# Replacements in an antibody Fv modelled against NrdH-redoxin

The target is NrdH-redoxin from Gammaproteobacteria: MKKIIVLIAALAIYQQWDRIKAFVAPEPPVVASSGEVILYSTAWCGYCTKARNFMNEKGIAFREEDIEKSASARQAYEALGGRGVPLLNVKGTVISGYNPQAIAKAAR

The starting Fv, numbered sequentially along each chain (H: heavy, L: light; target residues unprefixed): VH: EVQLQQSGAELVKPGASVKLSCKASGYTFTDFEMHWVKQRPGRGLEWIGRIDTDDGDTKYNLKFKSKATLTVDKPSSTAYMQLSSLTSEDSAVYYCARDADGGFYYFAYWGQGTTLTVSS VL: QAVVTQESALTTSPGETVTLTCRSSTGEGAGLRFTNWVQEKPRHLFTGLIGGTSNRVPGVPARFSGSLIGNKAALTITGAQTEDEAIYFCALPYKTDWVFGGGTKLTVL

A model of the two together, with the target as the first chain:
């Protein structure tokens, strides 16, 4: 009986190994450094297009992450408290929605 | 007061074109997108597309891409939808709707609707 | 190809709490966080109620609230009133488009 219980426990641990690894060492969220600008967007988001165009016009370098296509981008978006699109992390300042004045201020 | 005043009812023949208007007031027209929606009895609402009122950029539901053309006139704060090659399937009430708050509310404020009847 | 499904009709009484639901045929929950709710009253009177799943449009009465319940977006009316008798549509983003549900006719008796 003890040998069968040990085998069943080992099989259960083996079958759950990916979950155990994720619990013990979860993937770090994707976050911007203090010098980065990140636009979190979706394909249907018209204000994401406005934000992109504004930053291009002002010469603000940025990286764009589609939260519907990238699981790591979605995790980072949720970790920042995202509730709509666009969400921007402008050098550590989180900006919800299209706010060109706030973007320009934070990018200085 | 946000107001979206749509043009009056249209009775047109099959094969014709029509241009529907949506005049905006009570806000800065170029600050917000304009969406267009079709309503037929028993068929609910269909999203036609949207236009960026500042630069004229459009996105269309593929179903309507060869049917509808969205434009704006900034000086008059008016959005337009032209419908071409009309058939009885185009008989419906058409709405313009404005978003709000830069990405939360996409259908916050609505026009009163324009009834289009396509009849031979 | 997304189809957005709502109850076709619901009946409630003044003072009751009623919940309307909205789901996508794809079963994916991604677009549900962006759900918009719209009310249609007679003579084509459309009013936005909720955007971003849970955010009331300014001026919308507090008895209207939005949430996620499992794989569905939900509109809850806490303490329904007779003027809440209307058709309620949800809208979900799908790829580059918005897709409306078929609408729920709410009767308040």
């Amino acid at each position: 009986m003890k040998k069968i219980i040990v085998l069943i426990a080992a099989l259960a641990i083996y079958q759950q190994w990916d979950r155990i690894k994720a619990f013990v060492a979860p993937e770090p969220p994707v976050v911007a450094s203090s010098g980065e600008v990140i636009l979190y967007s979706t394909a249907w988001c018209g204000y994401c297009t406005k934000a992109r165009n504004f930053m291009n016009e002002k010469g603000i370098a940025f990286r764009e992450e589609d939260i519907e296509k990238s699981a790591s981008a979605r995790q980072a978006y949720e970790a920042l408290g995202g509730r709509g699109v666009p969400l921007l992390n402008v050098k550590g300042t989180v900006i919800s929605g299209y706010n060109p004045q706030a973007i320009a201020k934070a990018a200085r | 007061e946000v107001q979206l005043q749509q043009s009056g009812a249209e009775l047109v023949k099959p094969g014709a074109s029509v241009k529907l208007s949506c005049k905006a007031s009570g806000y800065t027209f170029t600050d917000f997108e304009m969406h267009w929606v079709k309503q037929r009895p028993g068929r609910g609402l269909e999203w036609i597309g949207r236009i960026d009122t500042d630069d004229g950029d459009t996105k269309y539901n593929l179903k309507f891409k060869s049917k509808a053309t969205l434009t704006v006139d900034k000086p008059s704060s008016t959005a337009y939808m032209q419908l071409s090659s009309l058939t009885s399937e185009d008989s419906a009430v058409y709405y313009c709707a404005r978003d709000a708050d830069g990405g939360f509310y996409y259908f916050a404020y609505w026009g009163q609707g324009t009834t289009l009847t396509v009849s031979s | 190809q997304a189809v957005v499904t709502q109850e076709s009709a619901l009946t409630t009484s003044p003072g009751e709490t009623v919940t309307l639901t909205c789901r996508s045929s794809t079963g994916e929950g991604a677009g549900l966080r962006f759900t918009n709710w719209v009310q249609e009253k007679p003579r084509h009177l459309f009013t936005g109620l909720i955007g971003g799943t849970s955010n009331r449009v300014p001026g919308v009465p507090a008895r209207f609230s939005g949430s996620l319940i499992g794989n569905k977006a939900a509109l809850t009316i806490t303490g329904a009133q007779t003027e809440d008798e209307a058709i309620y549509f949800c809208a979900l983003p799908y790829k580059t488009d918005w897709v409306f549900g078929g609408g729920t006719k709410l009767t308040v008796l």

All structures and binding effects here are computed rather than measured, and may be mistaken.

## 1. Position L:30

Predicted binding after replacing A with L at position L:30 is about the same. In CDR-L1, the alanine only grazes target R74, whereas the longer leucine packs against I67, E68 and R74. Meanwhile L:R33 moves away from the like charge of R74, and L:F34 loses contact with T42. The added packing brings no net gain, and the starting design remains the parent.

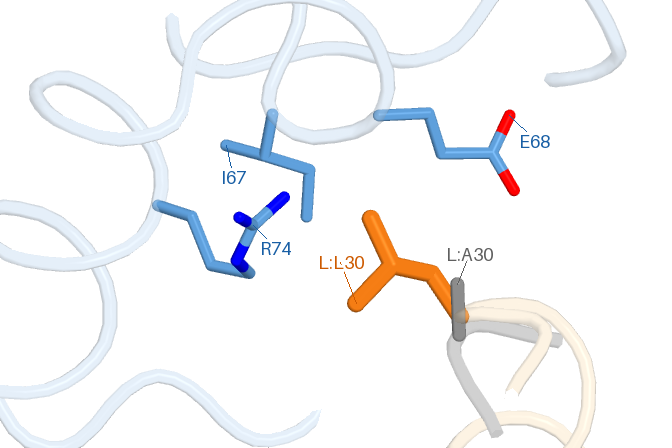
A to L at L:30 beside target I67, E68 and R74, with the old side chain gray, the new one orange and target residues blue. Here and below, any dashes link polar atoms that lie close in one sampled model; only those that persist from model to model count as bonds in the text.

## 2. Positions H:33, H:104 and L:33

This mutant combines E to W at position H:33, F to W at position H:104 and R to D at position L:33: predicted binding worsens. In the parent, H:E33 rests on G46, H:F104 lies against R83 and G84, and L:R33 forms a salt bridge with E78. The mutant cannot be placed reliably on the target. The tryptophans may crowd their sites, and aspartate may repel E78, but these effects cannot be separated. The parent is kept.

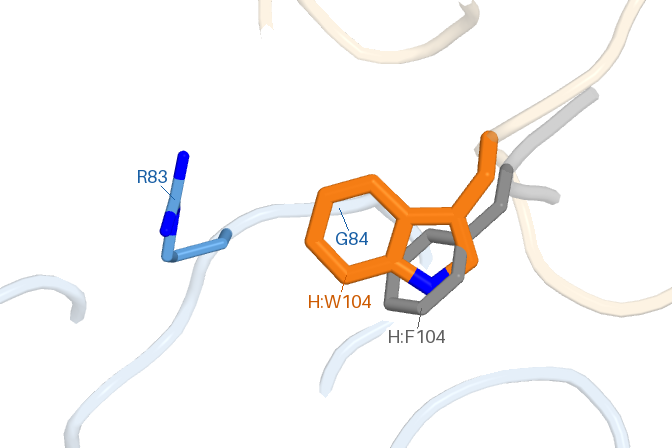
F to W at H:104, with target R83 and G84.

## 3. Position L:33

The change is R to K at position L:33, and the binder's modelled hold is neither tighter nor looser. Lysine gives up the salt bridge with E78 and stays near the positive R74. That bridge seems to contribute little, perhaps because exposed ion pairs compete with water. Arginine stays.

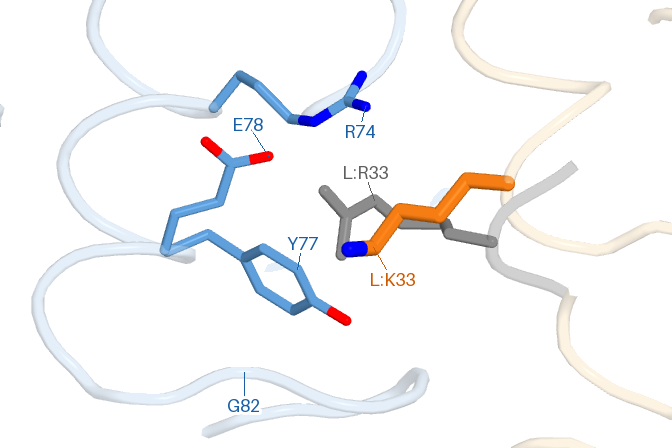
R to K at L:33, with target R74, Y77, E78 and G82.

## 4. Position H:99

In CDR-H3, D to Q at position H:99 leaves predicted binding much as it is. Aspartate both packs against Y47 and hydrogen-bonds to it; glutamine retains only the packing. A new salt bridge between H:D54 and K50 may offset the loss. The replacement is not adopted.

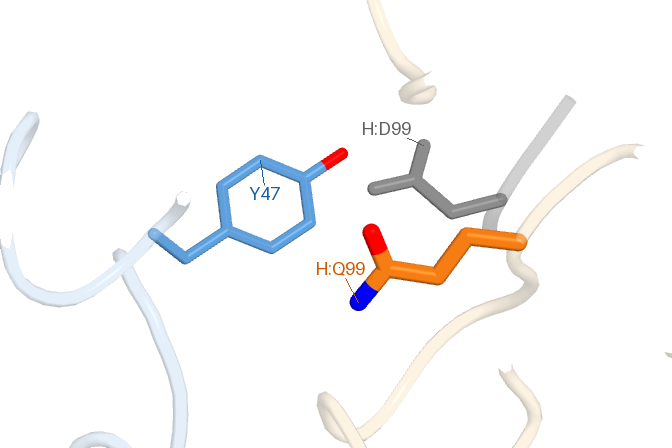
D to Q at H:99, with target Y47.

## 5. Position L:34

Binding after F to L at position L:34 is predicted to be far weaker. This CDR-L1 phenylalanine nestles among T42, W44, I67, G84 and V85, and with leucine no dependable binding arrangement emerges. Both side chains are hydrophobic, so the site probably needs the size and flat face of the ring. Phenylalanine stays.

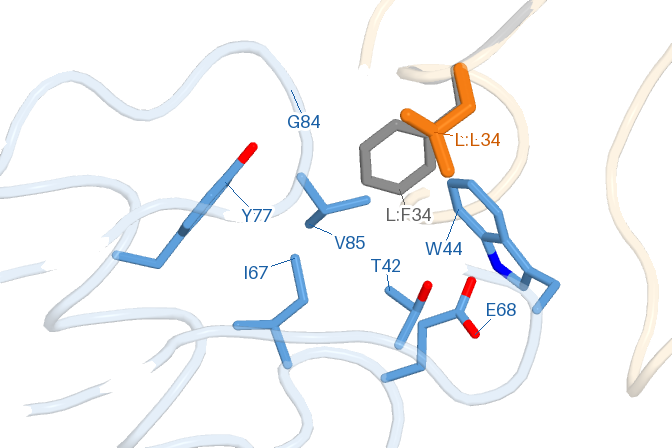
F to L at L:34, overlaid on the parent's pose, with target T42, W44, I67, E68, Y77, G84 and V85.

## 6. Positions L:30, L:34 and L:93

Here A to Y at position L:30, F to I at position L:34 and P to W at position L:93 come together: computed binding worsens. The parent's L:A30 skims R74, while L:F34 and L:P93 both pack against W44. The mutant's placement is uncertain. Losing the L:34 ring is a plausible cause, given the preceding mutant, but either bulky newcomer could also interfere. None is carried forward.

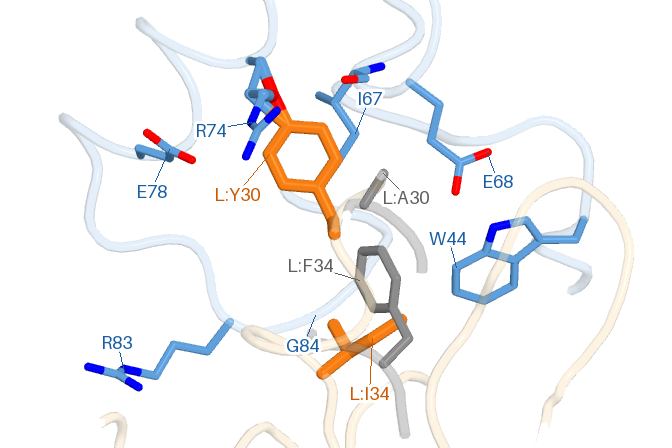
F to I at L:34 and A to Y at L:30, with target W44, I67, E68, R74, E78, R83 and G84.

## 7. Positions H:50, H:99 and H:104

The changes are R to N at position H:50, D to L at position H:99 and F to E at position H:104. The predicted hold is about as tight as before. H:50 loses its slight touch on G46, H:99 no longer engages Y47, and L:F34 leaves T42. At H:104, packing on R83 and G84 gives way to a salt bridge with R83. The charge pair may compensate for the losses, or the lost contacts may matter little. The parent is unchanged.

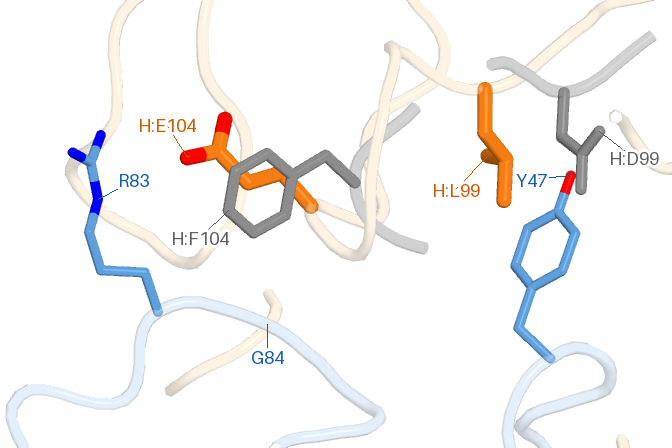
F to E at H:104 and D to L at H:99, with target Y47, R83 and G84.

## 8. Position L:54

In CDR-L2, S to R at position L:54 is expected to leave binding essentially unchanged. Serine just reaches R83, and arginine makes no lasting contact with the target. The position appears peripheral, with room for a long side chain to point into solvent. Serine is retained.

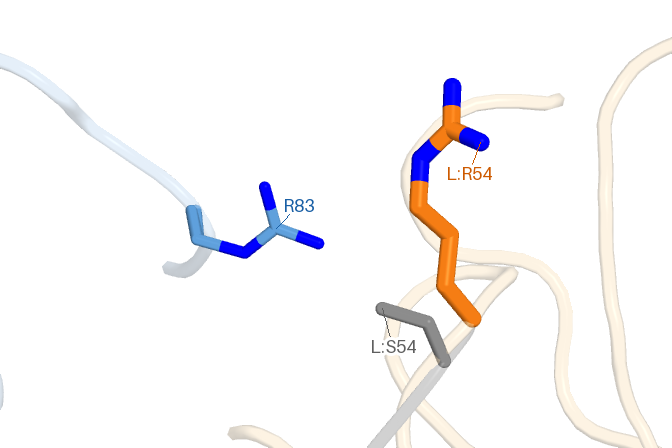
S to R at L:54, with target R83.

## 9. Position L:93

Modelled binding after P to F at position L:93 is much weaker. This CDR-L3 proline packs against W44, and the mutant has no reliable bound pose. Proline is compact and restrains the backbone, so phenylalanine may overfill the space or alter the loop's shape. Proline stays.

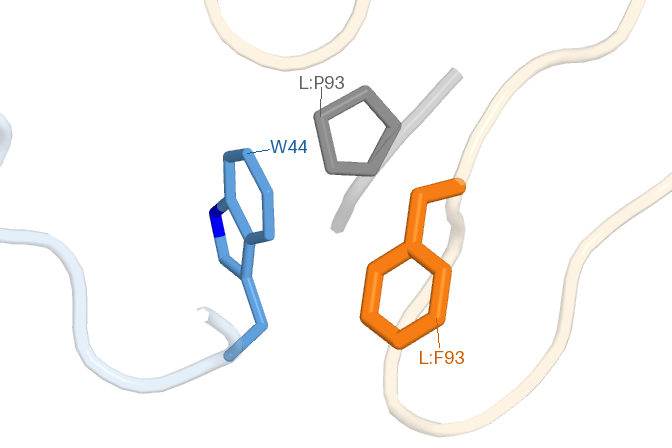
P to F at L:93, with target W44.

## 10. Positions H:32, H:52 and L:93

This mutant brings together F to W at position H:32, D to Y at position H:52 and P to A at position L:93: predicted binding worsens sharply. In the parent, H:F32 brushes Y47, H:D52 pairs with K50, and L:P93 meets W44. The mutant's contacts cannot be read with confidence. It removes both a complementary charge and the proline ring while adding bulk, so no single cause can be assigned. All three are dropped.

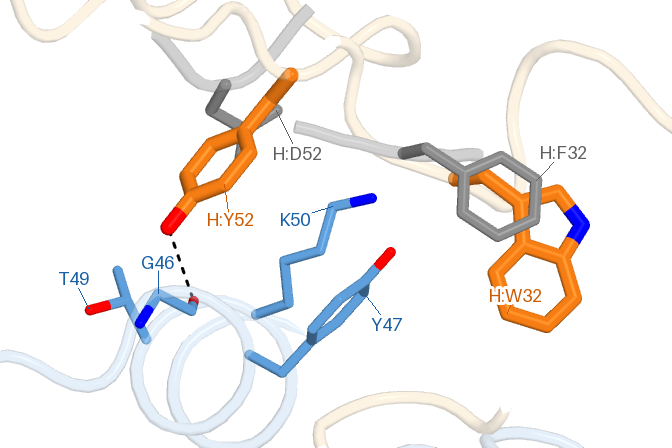
D to Y at H:52 and F to W at H:32, with target G46, Y47, T49 and K50.

## 11. Position H:33

The change is E to L at position H:33, and the binder's predicted hold is far tighter. This CDR-H1 glutamate packs only on G46. Leucine packs on both G46 and Y47, and its backbone hydrogen-bonds to Y47; elsewhere, L:F34 loses T42. A nonpolar side chain probably suits this helical surface because it covers the glycine and the aromatic ring without the cost of stripping water from a carboxylate. This mutant becomes the parent.

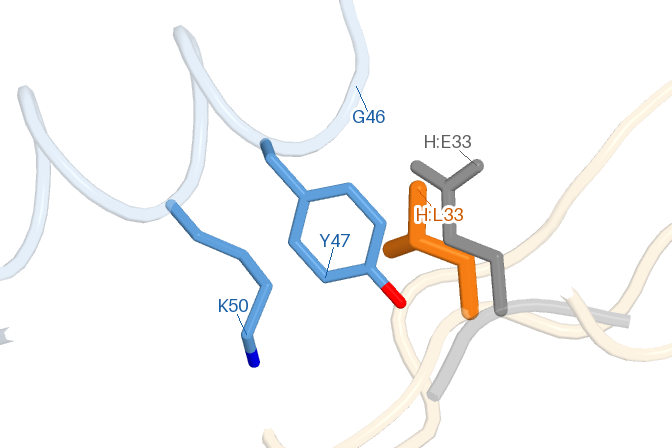
E to L at H:33, with target G46, Y47 and K50.

## 12. Positions H:102, L:30 and L:31

In CDR-H3 and CDR-L1, G to R at position H:102, A to L at position L:30 and G to A at position L:31 together strengthen predicted binding. H:G102 makes only glancing contact with Y47 and V85. Arginine packs against Y47 and Y98 and hydrogen-bonds to the Y98 backbone through both its side chain and its main chain. Its neighbour H:G103 gains a backbone hydrogen bond with V85.

In the light chain, L:L30 packs on I67, E68 and R74, L:31 loses a faint contact with E68, and L:F34 leaves I67. The same leucine made little difference in the first mutant, which makes arginine an attractive explanation, but the parent differs and arginine is not tested alone. All three replacements pass into the new parent.

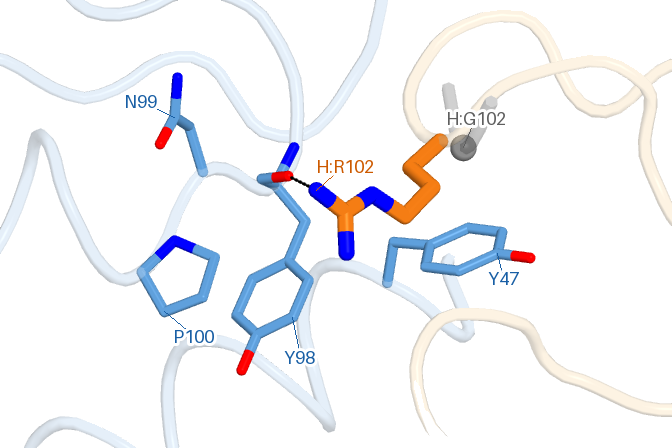
G to R at H:102, with target Y47, Y98, N99 and P100.

## 13. Position H:101

Computed binding after D to K at position H:101 is about the same. This CDR-H3 aspartate scarcely reaches Y47, and lysine has no persistent partner on the target, which may explain why reversing the charge is tolerated. H:F104 gains packing on S96 and G97, and H:Y106 on Y47, without a net benefit. The parent is kept.

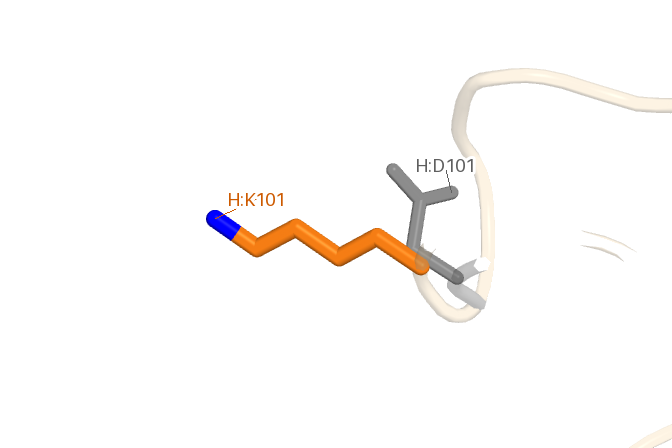
D to K at H:101, with no target residue near enough to be drawn.

## 14. Position H:106

The replacement examined here is Y to F at position H:106: predicted binding improves. This CDR-H3 tyrosine touches W44 in the starting design but has no stable target contact in the current parent. Phenylalanine packs against both W44 and Y47. Removing the hydroxyl probably lets the ring settle against these aromatics without burying an unpaired polar group. This mutant becomes the parent.

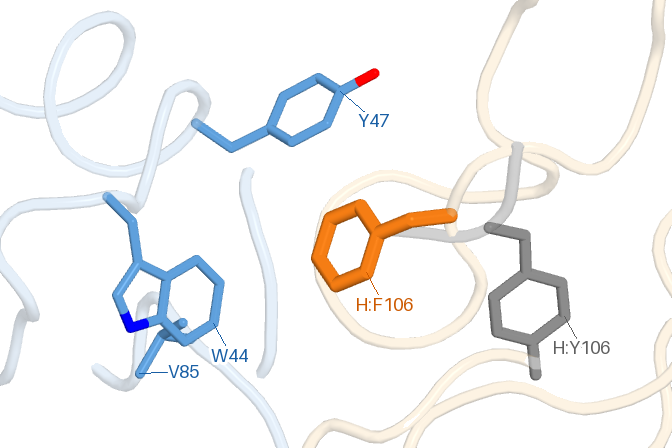
Y to F at H:106, with target W44, Y47 and V85.

## 15. Position L:33

The change is R to K at position L:33, now in the updated parent, and the expected hold is neither tighter nor looser. The salt bridge with E78 gives way to light contacts with Y77, E78 and G82, and H:L33 loses the packing it has acquired on K50. As in the third mutant, the bridge appears dispensable. Arginine stays.

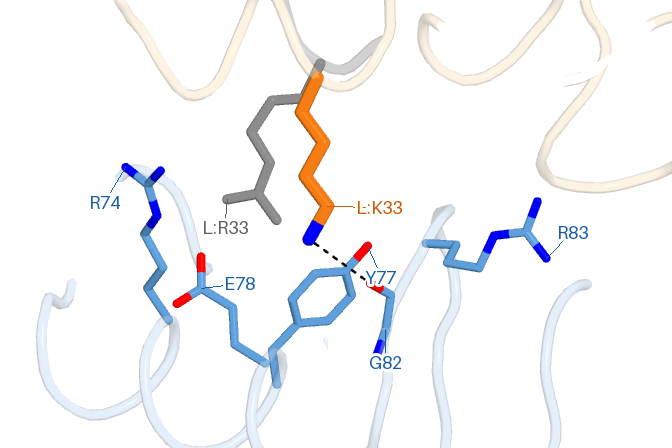
R to K at L:33, with target R74, Y77, E78, G82 and R83.

## What the target asks of a binder

The best design is the fourteenth mutant, which carries H:L33, H:R102, H:F106, L:L30 and L:A31. Its interface is modelled with confidence, and its predicted binding is far stronger than that of the starting design.

Final sequence: VH: EVQLQQSGAELVKPGASVKLSCKASGYTFTDFLMHWVKQRPGRGLEWIGRIDTDDGDTKYNLKFKSKATLTVDKPSSTAYMQLSSLTSEDSAVYYCARDADRGFYFFAYWGQGTTLTVSS VL: QAVVTQESALTTSPGETVTLTCRSSTGEGLALRFTNWVQEKPRHLFTGLIGGTSNRVPGVPARFSGSLIGNKAALTITGAQTEDEAIYFCALPYKTDWVFGGGTKLTVL

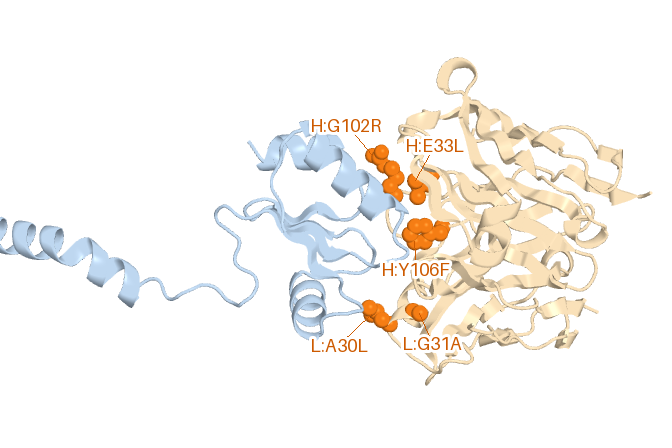
The final complex, with the target pale blue, the binder pale orange and side chains that differ from the start as orange spheres.

The predictions favor close nonpolar packing around target W44, G46 and Y47. They call for leucine rather than glutamate at H:33, phenylalanine rather than tyrosine at H:106, and retention of the L:F34 ring and the compact L:P93, which meet W44 alongside L:W98. Arginine at H:102, reaching Y47 and the Y98 backbone, belongs to a favored combination, although its own share is unknown.

The model also retains polar pairings of H:D52 with K50, H:D55 with N53 and L:N55 with R83, none tested in isolation. It tolerates lysine at L:33 or H:101, glutamine at H:99 and arginine at L:54, without rewarding them.

The replacements most clearly disfavored are leucine at L:34 and phenylalanine at L:93. Every combination introducing tryptophan also fares worse in the predictions, though other changes accompany it each time. Near W44 and Y47, a fitting shape appears to matter more than added bulk.